The nanobody covers a patch of the bleomycin resistance protein from Rhodobiaceae bacterium where a short helix, several strands and a loop meet. Aromatic and aliphatic side chains lie there among glutamates and a lysine.

Target sequence: MSLTPTLRYGATMVPVRDVARSVDFYVLTLGFTVVFQAEDNSVANVHRGPVHIHLQACDDEDVLKVTAENIAVYIEVDGLDALWLEFSPRLSKLPQGSVRPPFDQPYGMREFHVKDLDGMLMFFGEEIAG

Starting nanobody: QVQLVESGGGLVQPGGSLRLSCAASGSVFNILVMGWYRQAPGEQRESVASMMDNGRTHYADSVKGRFTISRDNAKNTVALQMNSLKPEDTAVYYCHAHIILGGDLNEYWGQGTQVTVSS

Computed backbone of the complex, before any changes:
């Protein structure tokens, strides 16, 4: 009997300056769970539900800068305001300008934004019912 | 620097059609949303239609069913097909984009193109 193929998940591969610190950020601030972390901290995989991030150690500041300035992750959420209430007490430790609280975009999405420790923009968004 | 260039405005009779086009130029990467706003004299600028990079569309209630937005991500262009035009659609129409650049979500505006619906 042949199997009907399924796609299980996709993952975003993200360069970071410090894998261990980024793991702490994703786990303690954003509620992710570690799937795998190499002993030498060259790589770690974290996830929360279907959202998978692969953290890759990178010491090239030009690569980190170009990535942070041009790459983003958009995460669609059911229950965006509840997710914000979970995150907001933990986000105060981030540098100034790293966080934009929930607001309604003119393109029909309610969003909040968080920059990761290396400056990569993360969108959390939910379609406005209507 | 990113520039948005509109075309396709003009004068049309009620019930007629127009197609607006807009192209984004410059070294742009990751345009999240492209769309159209309009502003009539004495009114606030309002969103008309938008399309996210995943194809999701959003339309103002006043244009639903009459206007259709389309987007060519490879060419960084957006078009607005406006059918069954009414005098109330008379406005300057602005191309608009949300672009991730320099680590932020930025907004860019075209210069605007006049649409006039009149007998």
């Amino acid at each position: 009997m042949s199997l009907t193929p399924t796609l299980r998940y996709g993952a975003t591969m993200v360069p970071v300056r410090d894998v261990a610190r980024s793991v702490d950020f994703y786990v303690l601030t954003l509620g992710f769970t570690v799937v795998f972390q190499a002993e030498d901290n060259s790589v770690a995989n974290v996830h929360r539900g279907p959202v998978h991030i692969h953290l890759q150690a990178c010491d090239d500041e030009d690569v980190l800068k170009v990535t942070a300035e041009n790459i983003a992750v958009y995460i669609e959420v059911d229950g965006l305001d509840a997710l914000w209430l979970e995150f907001s007490p933990r986000l105060s430790k981030l540098p100034q300008g790293s966080v934009r609280p929930p607001f309604d975009q003119p393109y029909g999405m309610r969003e909040f934004h968080v920059k990761d420790l290396d400056g990569m923009l993360m969108f959390f968004g939910e379609e406005i019912a209507g | 620097q990113v520039q948005l260039v509109e075309s396709g405005g003009g004068l049309v009779q009620p019930g007629g059609s127009l197609r607006l086009s807009c192209a984004a130029s410059g070294s742009v990467f990751n345009i999240l949303v492209m769309g159209w706003y309009r502003q009539a004299p004495g009114e606030q600028r309002e969103s008309v239609a938008s399309m996210m990079d995943n194809g999701r569309t959003h339309y103002a209630d006043s244009v639903k069913g009459r206007f259709t937005i389309s987007r060519d991500n490879a060419k960084n262009t957006v078009a607005l097909q406006m059918n069954s035009l009414k005098p109330e659609d008379t406005a300057v129409y602005y191309c608009h984009a949300h672009i991730i650049l320099g680590g932020d979500l930025n907004e860019y505006w075209g210069q605007g193109t006049q649409v006039t619906v009149s007998s």

Residues are numbered sequentially along each chain, not by an antibody scheme. All structures and binding outcomes here are computational estimates, and none has been measured. Each candidate makes replacements in the nanobody and is compared with the working design, the best one so far.

## Positions 30 and 101

Q: What happens with N30R/L101P, in CDR1 and CDR3?

A: Computed binding goes down sharply. The binder's N30 only grazes target N70, and its L101 grazes target E69 and N70. The candidate has no reliable pose, so its new contacts are unknown. Proline may constrain CDR3, or arginine may be hard to accommodate, but the effects cannot be separated. The starting nanobody remains the working design.

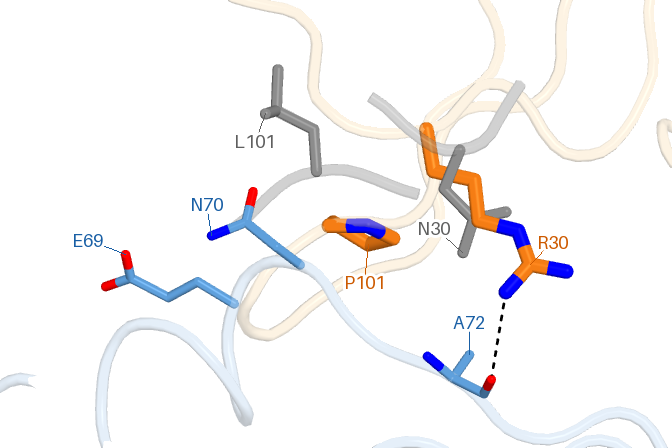
N30R/L101P near target E69, N70 and A72, with old side chains in gray, new ones in orange and target residues in blue. The close-ups each come from a single predicted structure, whose polar contacts are dashed; only those that persist from model to model count as bonds in the text.

## Position 100

Q: How does I100N, in CDR3, fare?

A: Predicted affinity is much lower. The binder's I100 rests against target A72 and F123, both nonpolar, whereas the asparagine variant cannot be placed with confidence. An amide probably suits this spot poorly, since it would give up water without finding good hydrogen-bond partners. Isoleucine stays.

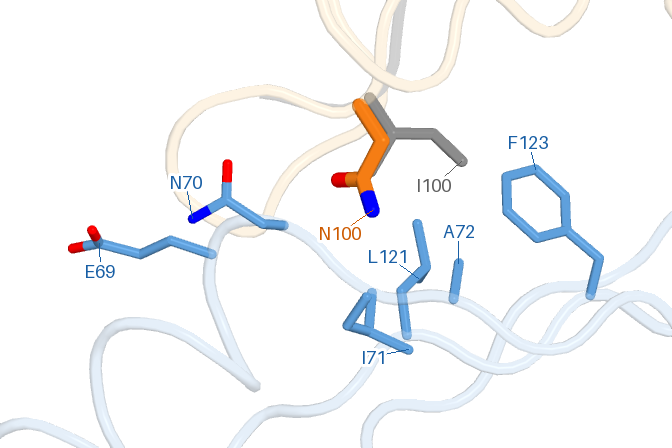
I100N with target E69, N70, I71, A72, L121 and F123.

## Positions 33 and 100

Q: What does V33R/I100Q, in CDR1 and CDR3, do?

A: Computed binding goes far down. The binder's V33 lies against target Y107 and its I100 against target A72 and F123, and no dependable pose emerges once they are replaced. Both changes put polar groups where hydrocarbon was, so either could be responsible. Neither is kept.

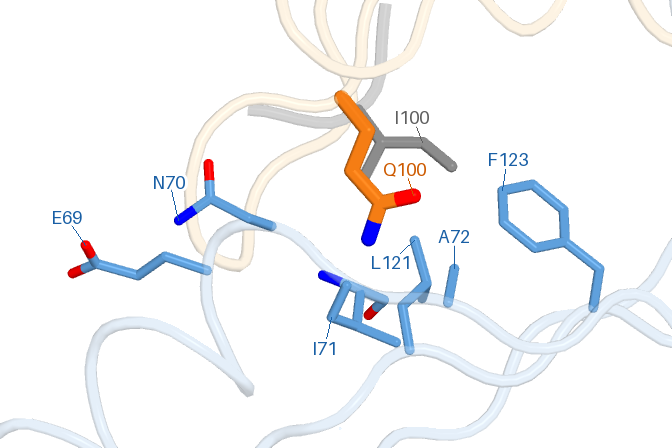
I100Q, laid onto the earlier design's pose, with target E69, N70, I71, A72, L121 and F123.

## Positions 50 and 52

Q: Where does S50I/M52F, in CDR2, take the prediction?

A: To a much lower predicted affinity. The binder's S50 touches target Y107, while its M52 fits against target Y74, Y107 and M109. The candidate's placement is uncertain. A branched isoleucine and a rigid ring may crowd a space that suits small serine and flexible methionine, though their separate effects are unknown. The pair is dropped.

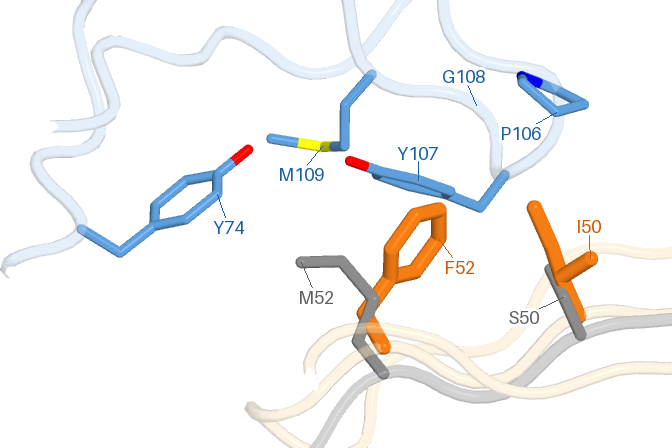
S50I/M52F, laid onto the earlier design's pose, with target Y74, P106, Y107, G108 and M109.

## Positions 56 and 105

Q: What follows from R56E/L105N, in CDR2 and CDR3?

A: Computed binding goes down steeply. The binder's R56 forms salt bridges with target E76 and E127 and leans on target M109, while its L105 covers target F123. No trustworthy pose is found for the candidate. Glutamate would face like charges and asparagine would offer the ring less nonpolar surface, so both are plausible causes. The working design is unchanged.

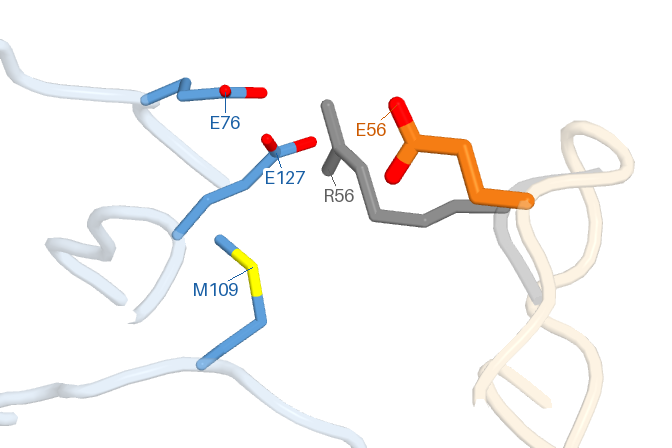
R56E with target E76, M109 and E127.

## Position 32

Q: What is the effect of L32V, in CDR1?

A: Predicted affinity is far lower. The binder's L32 nestles against the rings of target Y74 and F123, and with valine the model finds no convincing arrangement. Valine is also nonpolar, but it is shorter and branches closer to the backbone, which suggests that reach and shape matter here. Leucine is retained.

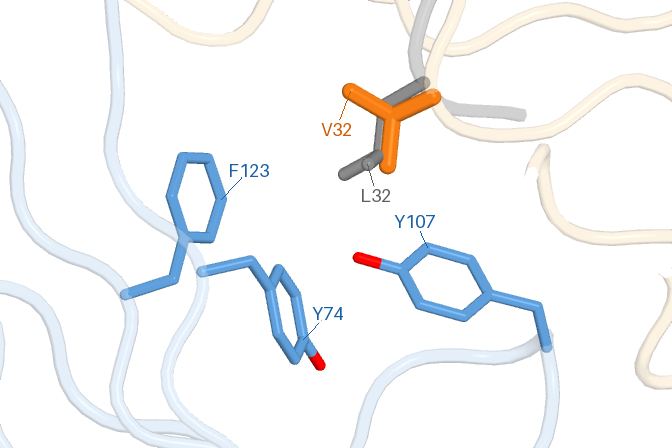
L32V with target Y74, Y107 and F123.

## Position 102

Q: How does the prediction respond to G102E, in CDR3?

A: Computed binding stays about the same. The binder's G102 hydrogen-bonds to target E69, backbone to backbone, and E102 does likewise. That bond needs no particular side chain, which may explain the tolerance. With no clear gain, the working design keeps glycine.

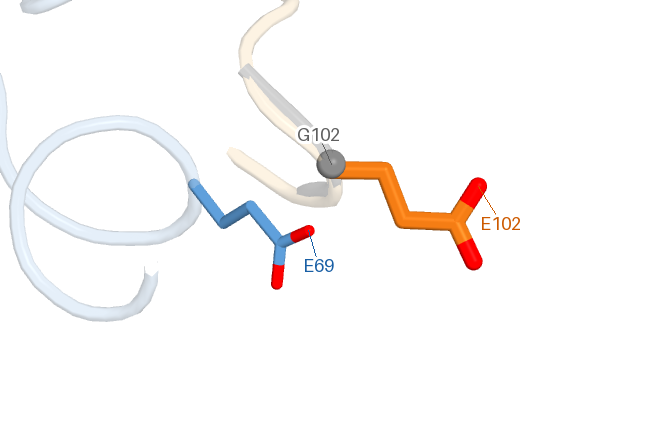
G102E with target E69.

## Position 54

Q: What comes of N54S, in CDR2?

A: Predicted affinity is higher. The binder's N54 only brushes target E76, and the smaller serine makes no consistent contact in this candidate, so the contacts do not explain the gain. N54S enters the working design.

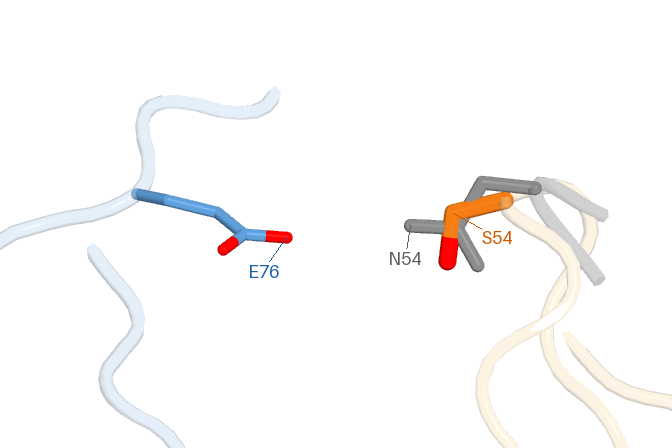
N54S with target E76.

## Position 98

Q: What does H98F, in CDR3, bring?

A: Computed binding goes up. The binder's H98 lies against target Y107, and F98 keeps that contact while also reaching target P106. A slightly larger, nonpolar ring probably matches this loop better, as proline and tyrosine both pack well with aromatic faces. H98F joins N54S in the working design.

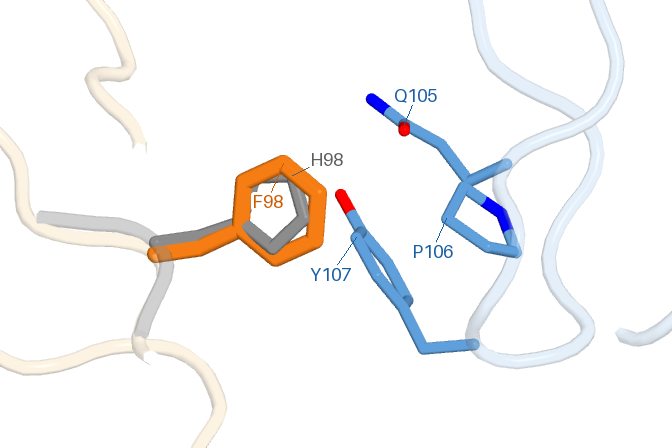
H98F with target Q105, P106 and Y107.

## Positions 53 and 101

Q: How does D53S/L101R, in CDR2 and CDR3, compare?

A: Its predicted affinity is higher. Binder position 53 has no lasting target contact before or after. L101 skims target E69 and N70, R101 skims only E69, and the binder's I100 gains contact with target N70. Removing a negative charge and adding a positive one may suit a patch bearing glutamates, but no new salt bridge appears and neither replacement can be credited alone. Both are carried forward with N54S/H98F.

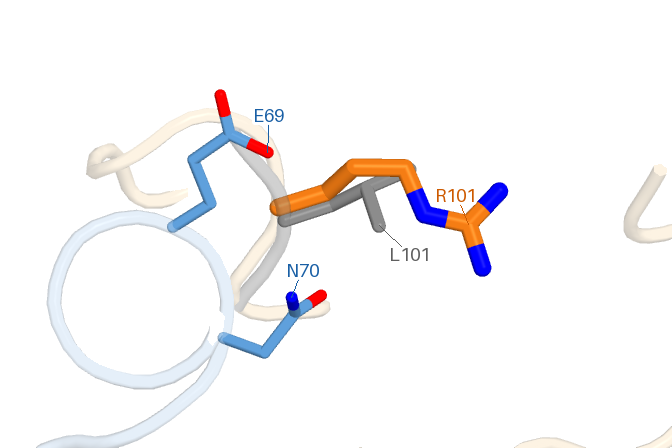
L101R with target E69 and N70.

## Position 29

Q: What happens with F29N, in CDR1?

A: Computed binding goes down. The binder's F29, which began against target N70, sits against target I71 in the working design, and N29 holds no stable contact. The small polar side chain probably cannot replace the ring's nonpolar packing. Phenylalanine stays.

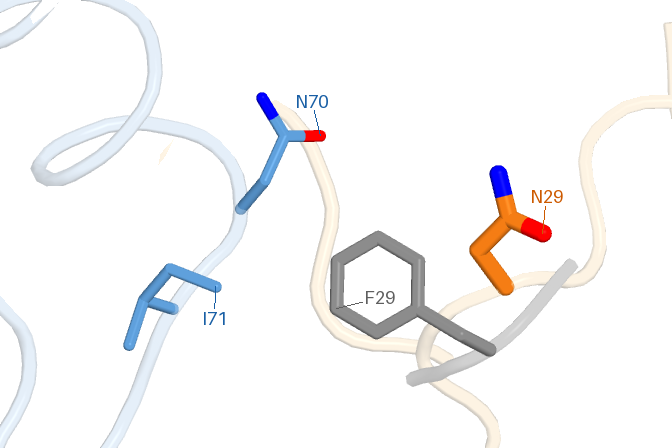
F29N with target N70 and I71.

## Position 100

Q: How does I100P, in CDR3, turn out?

A: Predicted affinity is much lower. The binder's I100 now touches target N70, A72 and F123, while the proline variant yields no reliable pose. Proline has less reach and restricts the backbone, so it may both weaken the packing and distort the loop that meets target E69. It is not adopted.

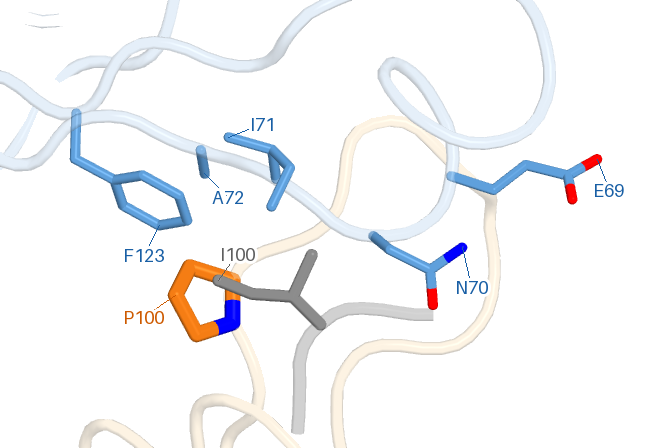
I100P with target E69, N70, I71, A72 and F123.

## Position 32

Q: Which way does L32Y, in CDR1, move the prediction?

A: Computed binding goes down by a wide margin. The binder's Y32 keeps leucine's contacts with target Y74 and F123, adds target Y107 and hydrogen-bonds to target E111. These contacts do not account for the loss. Taken with L32V, the result suggests a space that fits leucine closely, with a larger ring coming at a cost. L32 remains.

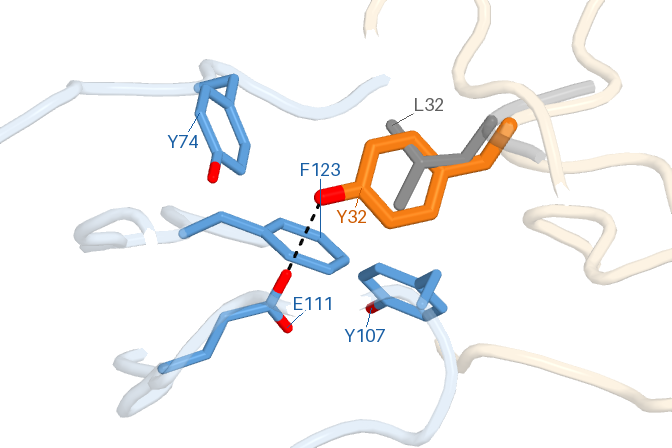
L32Y with target Y74, Y107, E111 and F123.

## Positions 33 and 54

Q: What results from V33A/S54N, in CDR1 and CDR2?

A: Predicted affinity is lower. The binder's A33 still meets target Y107, as valine does, and both serine and asparagine at 54 graze target E76 in this comparison. Elsewhere, binder Y37 picks up target P106, while binder I100 loses target A72. Undoing the favorable N54S probably contributes, so the cost of the smaller alanine is unclear. The working design stands.

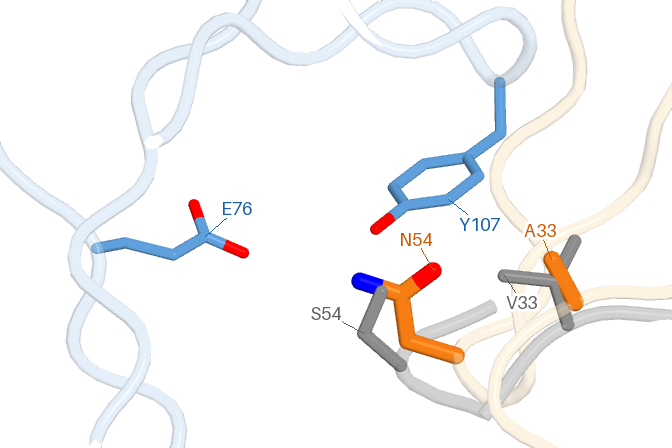
V33A/S54N with target E76 and Y107.

## Positions 32 and 54

Q: What does L32N/S54L, in CDR1 and CDR2, do?

A: Computed binding goes down heavily. Where the binder's L32 sits firmly against target Y74 and F123, N32 only brushes target Y107 and F123. L54 lacks serine's faint contact with target E76. The binder's R56 also loses its packing against target E127, and its I100 loses target A72. Weaker packing at 32 would fit the other results there, but S54L may share the blame. Both are discarded.

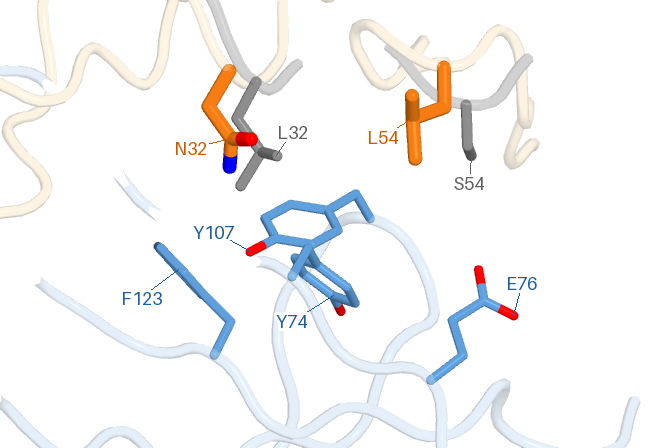
L32N/S54L with target Y74, E76, Y107 and F123.

## Position 100

Q: What is the outcome of I100F, in CDR3?

A: Predicted affinity is lower. The binder's F100 keeps isoleucine's contacts with target N70, A72 and F123 and adds target I71 and L121. However, the backbone of binder G103 loses its hydrogen bond to target K115, perhaps because the ring shifts the loop. The loss is milder than with asparagine or proline, consistent with a preference for a nonpolar side chain of isoleucine's size. I100 is kept.

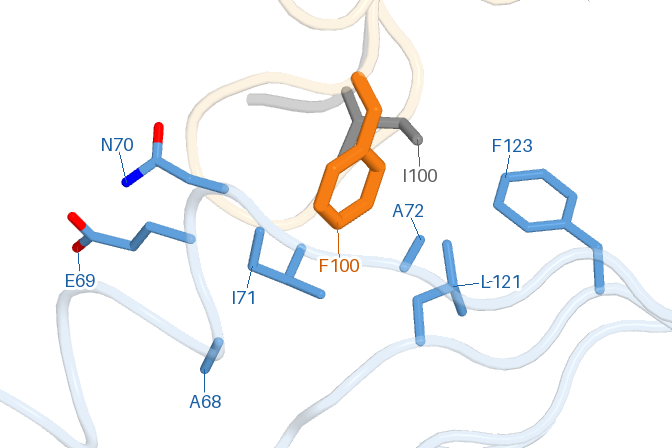
I100F with target A68, E69, N70, I71, A72, L121 and F123.

## The resulting design

The best design carries D53S/N54S/H98F/L101R. Its predicted affinity is much higher than that of the starting nanobody, and its interface is modelled with confidence.

Final nanobody: QVQLVESGGGLVQPGGSLRLSCAASGSVFNILVMGWYRQAPGEQRESVASMMSSGRTHYADSVKGRFTISRDNAKNTVALQMNSLKPEDTAVYYCHAFIIRGGDLNEYWGQGTQVTVSS

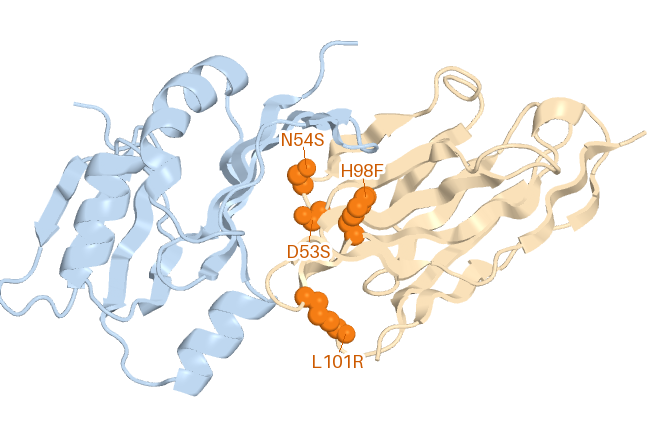
The whole final complex, with the target in pale blue, the binder in pale orange and side chains that differ from the start as orange spheres.

## What this target wants

The predictions favor closely fitted nonpolar side chains over the target's strands: binder L32 against Y74 and F123, and binder I100 against N70, A72 and F123. Leucine and isoleucine outperform every alternative tried at their positions. The binder's L105 also covers target F123, and its F29 supplies a ring against target I71.

At the target's P106 and Y107 loop, the predictions favor phenylalanine over histidine at binder position 98. The binder's V33, M52 and H58 also surround target Y107, and its positively charged R56 pairs with target E76 and E127. These are sensible to keep, although V33, M52 and R56 are changed only in pairs and H58 is untested.

The backbone of binder G102 and G103 hydrogen-bonds to target E69, with G103 also reaching target K115, and the binder's N30 bonds to the backbone of target N70. At the margins, the predictions favor serine at binder position 54 and the combination of S53 and R101, while glutamate is tolerated at 102.

They argue against polar replacements at the binder's nonpolar contacts, proline at 100, a likely charge clash at 56, and either shrinking or enlarging L32. Extra contacts alone are a poor guide, since L32Y and I100F both touch more of the target and both have lower predicted affinity.